User: A lysine held by two acidic binder side chains marks this site on a DUF3347 domain-containing protein from Cyclobacteriaceae.

The target is: MKKLFILAAFVFGAFFFQEVKAQIPSIPKMDLQTQVLGALNTFDGLGLSADHESKLKANNQSFTDDIFKVLNSSATDAVKKNQFLDLKKTRQNFLMGLLGQQLLGNYNKSVTNLIKPFKKQLGLAALAF

The starting 63-residue minibinder is: SAAEAVQRVVEEYERAQRNGMNYDSAEKLVDMIAAVRDNFPLTDYQKEILGDILIPSLEVMEQ

A model of the two together, with the target as the first chain:
């Protein structure tokens, strides 16, 4: 019996064979982008209305997609830096209009804290946040 | 050379730290790192040095 399958059986029952697949680091790109989106979609304790959360989730999806399109592009780092700063500007202007200064300030503080573990992997993309 | 370019980034970082890094000095470091990465093949060690300078520089640019 292979050691890998023994470790996966550790994870409770037959339905968990799908989790054996998750122990193999075969999709690192999707993992980072999904984790970043999850951080952006964390609204606990921010006092956002359901309408604010809905509109913010929609923008977060587009913003994350655009960030990773730039990150994965063939552009030079000098060009990528400017593209990330432009993405930040466009997003912050939209979010100011949606949330106003106080709610946006609280949200940006939360995002800064939640993104911190990913900053090394994000590199220049961290400028967009 | 790549080593000389990386050394210039390290020296600029040390200078920025001594003077109190602000947005302008942090952006200069980010621009220098981008230029080095764009123009030189780098060893894994050199990439790590630049990454270790890049992160605190990006944090200063976050306002």
């Amino acid at each position: 019996m292979k050691k890998l399958f023994i470790l996966a059986a550790f994870v409770f029952g037959a339905f968990f064979f799908q989790e054996v697949k998750a122990q193999i680091p075969s999709i690192p790109k999707m993992d980072l982008q999904t984790q970043v989106l999850g951080a952006l979609n964390t609204f606990d304790g921010l006092g956002l209305s359901a309408d604010h959360e809905s509109k913010l989730k929609a923008n977060n999806q587009s913003f994350t997609d655009d960030i990773f399109k730039v990150l994965n592009s063939s552009a030079t780092d000098a060009v990528k830096k400017n593209q990330f700063l432009d993405l930040k500007k466009t997003r912050q202007n939209f979010l100011m209009g949606l949330l106003g200064q106080q709610l946006l300030g609280n949200y940006n503080k939360s995002v800064t804290n939640l993104i911190k573990p990913f900053k090394k992997q994000l590199g220049l993309a961290a400028l967009a946040f | 050379s790549a080593a000389e370019a990386v050394q210039r980034v390290v020296e600029e970082y040390e200078r920025a730290q001594r003077n109190g890094m602000n947005y302008d000095s942090a952006e200069k470091l980010v621009d220098m790192i981008a230029a080095v990465r764009d123009n030189f093949p780098l060893t894994d060690y050199q990439k790590e040095i630049l990454g270790d300078i890049l992160i605190p520089s990006l944090e200063v640019m976050e306002q």

How do they meet?

Model: All structures and binding effects here are computed predictions, not experimental findings. That lysine is target K81, which forms salt bridges with E27 and D31 on the binder's second helix and rests against V30. Further along that helix, A34, R37 and D38 gather around target D77. On the binder's third helix, L58 and M61 lie against target L127, and E62 pairs with target K119. Each design is compared with its parent, the best design so far.

User: True or false: D38N strengthens binding to the target.

Model: False; predicted binding gets far weaker. Binder D38 sits against target T76 and D77 and hydrogen-bonds to the backbone of D77 and A78, where a loop enters a helix. With asparagine, the binder has no reliable placement. A negative charge probably suits the exposed backbone NH groups at this helix start, despite the nearby charge of D77.

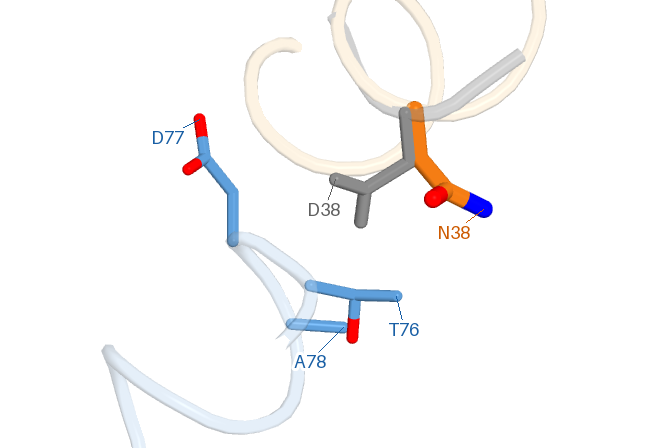
D38N laid onto the parent's pose near target T76, D77 and A78, with the old side chain gray, the new one orange and target residues blue. Throughout, dashed lines are the polar contacts of just the one model drawn; a bond that most other predictions lack is treated as absent in the text.

User: Does E59G make the binder–target association less stable?

Model: No, predicted stability is about the same, and the parent stays. Binder E59 only grazes target K119, and glycine makes no lasting contact, so there seems to be little to lose.

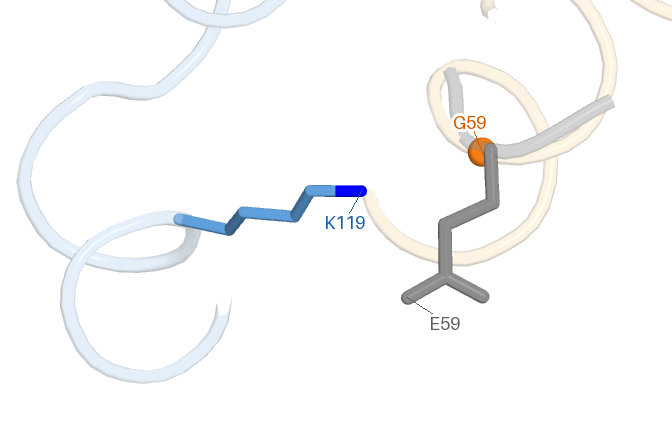
E59G beside target K119.

User: Is binding to the target preserved in the L54N variant?

Model: No, it is predicted to fall sharply. L54, on the binder's third helix, only brushes target L124, yet the variant has no dependable binding arrangement. So light a contact doesn't explain the loss. A polar side chain may disturb the binder's own packing here.

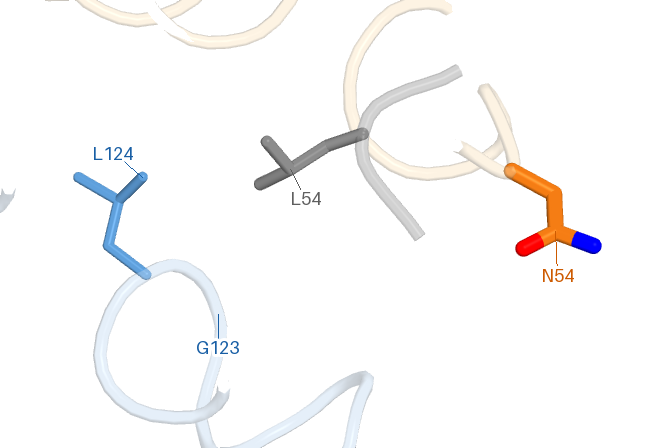
L54N overlaid on the parent's pose, with target G123 and L124.

User: How does I55L change affinity for the target?

Model: It raises predicted affinity, and this design becomes the parent. On the binder's third helix, I55 scarcely reaches target K119 and K120, whereas leucine settles against K119. Moving the branch away from the backbone probably fits the hydrocarbon stem of that lysine better.

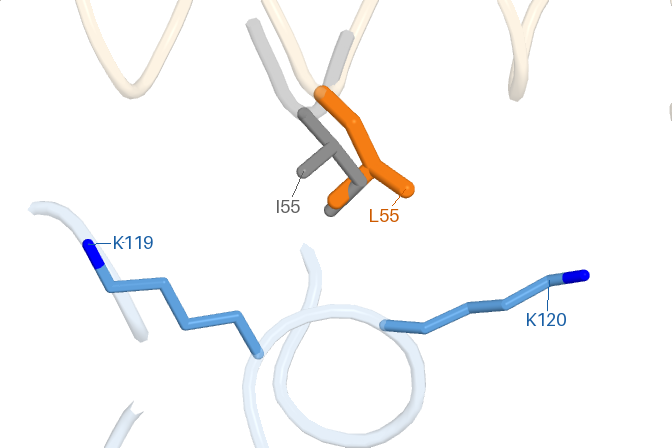
I55L beside target K119 and K120.

User: True or false: D31W strengthens binding.

Model: False; modelled binding is much weaker. Binder D31 nestles against target K81 and pairs with its charge, while the tryptophan variant cannot be placed with confidence. Tryptophan removes the charge and adds a large ring, and either could be responsible.

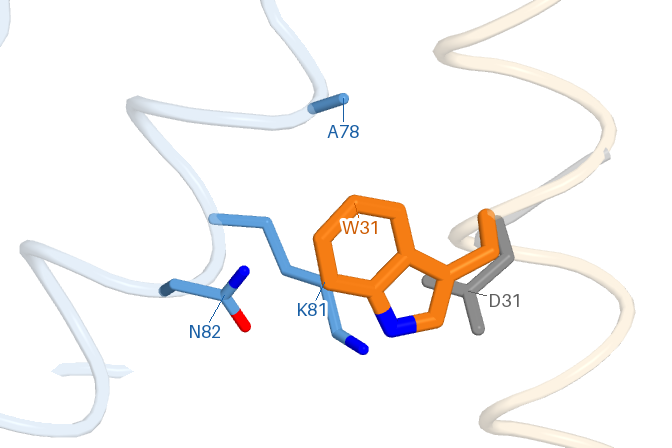
D31W laid onto the parent's pose, with target A78, K81 and N82.

User: Does E62K make the association less stable?

Model: Yes, it is predicted to be far less stable. Binder E62 forms a salt bridge with target K119, and with lysine there, the arrangement of the complex becomes uncertain. The likely problem is a positive charge facing a surface that is already rich in lysines.

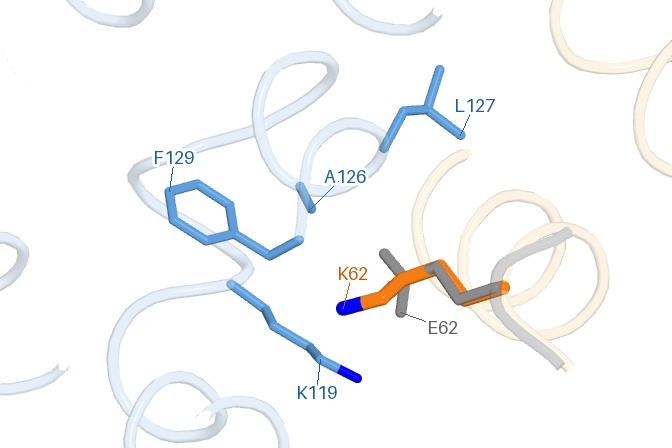
E62K with target K119, A126, L127 and F129.

User: Is binding preserved with E59D?

Model: Preserved and improved, according to the prediction. Where binder E59 only skims target K119, aspartate forms a salt bridge with it, and the binder shifts on the target. The shorter side chain may hold the charge in a better place for this arrangement. The parent now carries I55L+E59D.

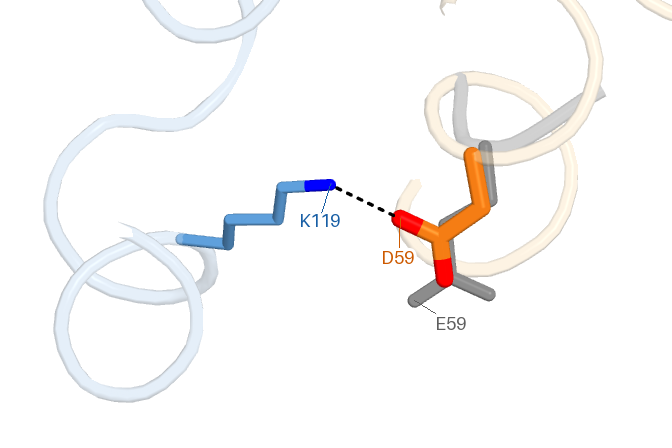
E59D beside target K119.

User: What does A34R do to affinity?

Model: It is expected to lower it greatly. Binder A34 fits against target D77, and no convincing docking emerges with arginine. Although arginine could in principle pair with an aspartate, this closely packed spot probably lacks the room.

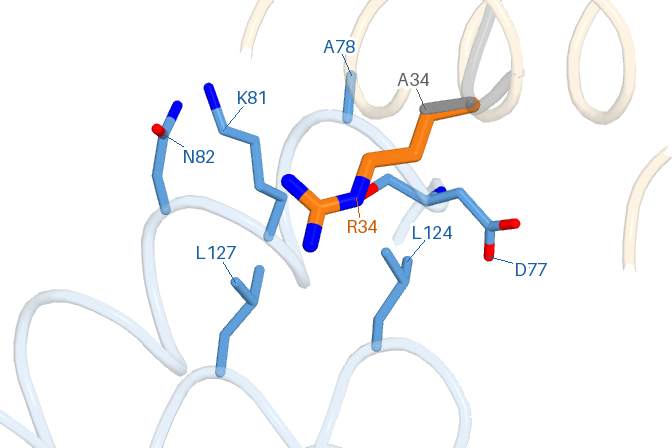
A34R overlaid on the parent's pose, with target D77, A78, K81, N82, L124 and L127.

User: True or false: E62N strengthens binding.

Model: True, predicted binding improves. In the current parent, binder E62 hydrogen-bonds to target T112 and pairs with K119. With asparagine the binder shifts, and N62 hydrogen-bonds to target K88 and the backbone of A126. An amide can both donate and accept hydrogen bonds, and the old salt bridge may be dispensable because binder D59 also pairs with target K119. The parent becomes I55L+E59D+E62N.

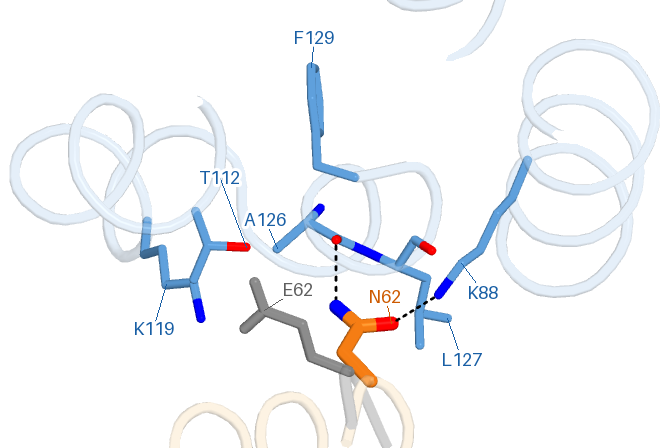
E62N with target K88, T112, K119, A126, L127 and F129.

User: Does E27Y destabilize the association?

Model: Yes, computed stability drops steeply. Binder E27 lies along target K81 and forms a salt bridge with it. Tyrosine instead hydrogen-bonds to K81 and leans on target L85, while binder L58 loses its contact with target L124. The new contacts apparently cannot make up for the lost charge pair and packing.

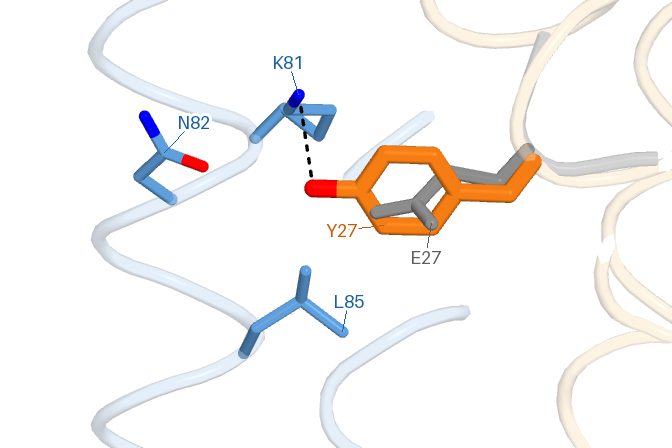
E27Y with target K81, N82 and L85.

User: Is binding preserved in the E27L variant?

Model: No, predicted binding is reduced. Leucine cannot form the salt bridge and hardly reaches target K81, and binder L58 again parts from target L124. Both replacements suggest that position 27 benefits from an acid, so E27 stays.

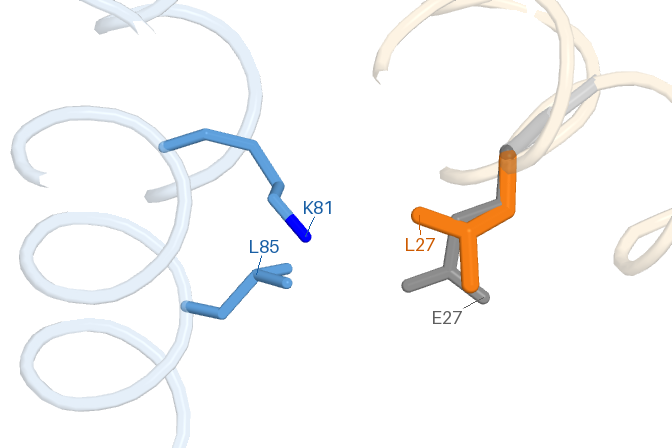
E27L with target K81 and L85.

User: How does D31E change affinity?

Model: It lowers predicted affinity. Both acids rest against target K81 and form a salt bridge with it, so the contacts don't explain the difference. Glutamate's extra length and flexibility may fit less well.

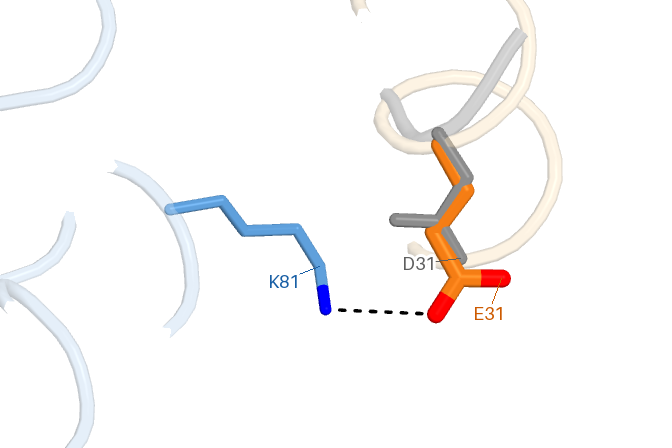
D31E beside target K81.

User: True or false: N62Q strengthens binding.

Model: False; modelled binding is essentially unchanged. Glutamine keeps the hydrogen bond to the backbone of target A126 and trades the one to target K88 for one to K119. Either neutral amide seems to serve, and the parent keeps N62.

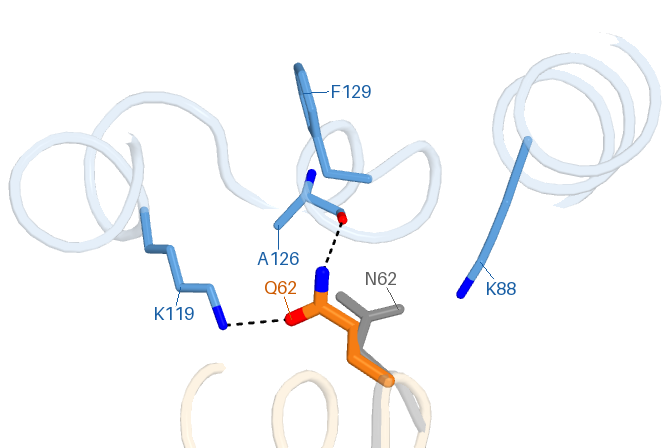
N62Q with the parent laid onto the new pose, showing target K88, K119, A126 and F129.

User: Does D38H make the association less stable?

Model: Yes, much less stable in the prediction. Histidine only grazes target T76, giving up aspartate's packing and its hydrogen bonds to the backbone of target D77 and A78. Binder E27 and D31 also lose their close fit against target K81. Together with D38N, this suggests that a small acid at the target's helix start steadies the binder's second helix.

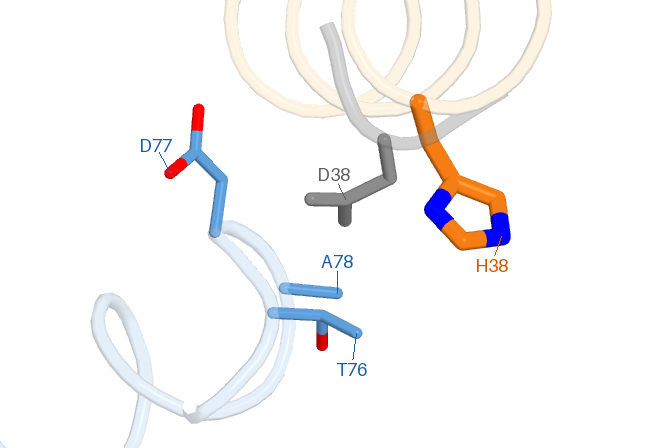
D38H with target T76, D77 and A78.

User: Is binding preserved with L55W?

Model: No, it is predicted to be greatly reduced. In this parent, binder L55 lies against target K119 and K120. Tryptophan keeps both contacts and adds target G123, but binder L58 loses target L124. The bulky ring may wedge the third helix out of its preferred fit.

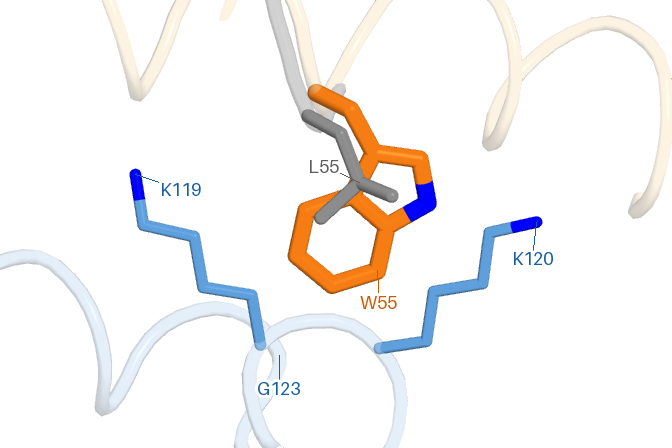
L55W with target K119, K120 and G123.

User: How does L58I change affinity?

Model: It raises computed affinity, making this design the parent. Binder L58 contacts target L124 and L127, whereas isoleucine contacts A126 and L127. Binder L54 now settles against target G123 and L124, and binder M61 reaches target L85, although binder V30 leaves target K81. Isoleucine's shape probably lets its neighbours sit more snugly.

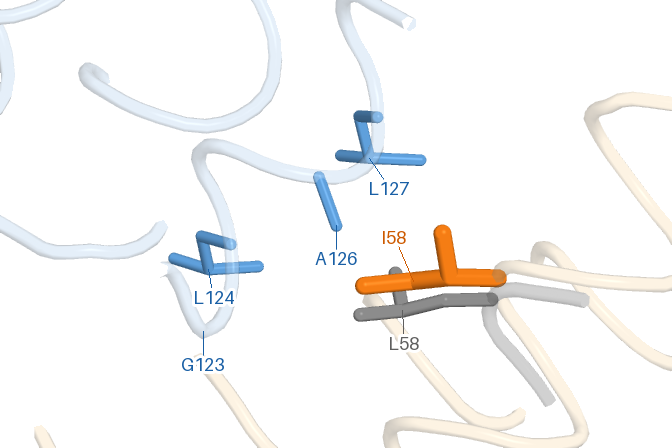
L58I with target G123, L124, A126 and L127.

User: Which design is best overall?

Model: The one carrying I55L+L58I+E59D+E62N. It ranks far above the start in predicted binding, and its interface is modelled with confidence.

Its sequence is: SAAEAVQRVVEEYERAQRNGMNYDSAEKLVDMIAAVRDNFPLTDYQKEILGDILLPSIDVMNQ

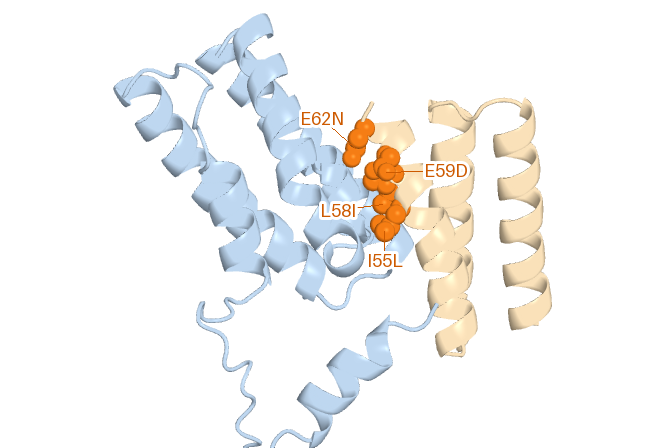
The final complex, with the target pale blue, the binder pale orange and the side chains of I55L+L58I+E59D+E62N as orange spheres.

User: What does this target want from a binder?

Model: On the binder's second helix, the predictions favor well-placed acids: E27 and D31 for target K81, and D38 for the backbone of target D77 and A78. Even the similar residues in D31E and D38N fare worse. A small A34 fits against target D77, which also pairs with binder R37, a position not varied here.

On the third helix, they favor medium-sized aliphatic side chains: L54 against target G123 and L124, L55 against target K119 and K120, and I58 against target A126 and L127, with the unvaried M61 alongside. They also favor aspartate at 59 for target K119, and a neutral amide at 62 for the backbone of target A126 and a nearby lysine.

They argue against removing the acids at binder positions 27, 31 and 38, adding bulk at 31, 34 or 55, putting a polar residue at 54, or placing a positive charge at 62. The predicted gains all come from modest changes in side-chain shape, length or charge on the third helix.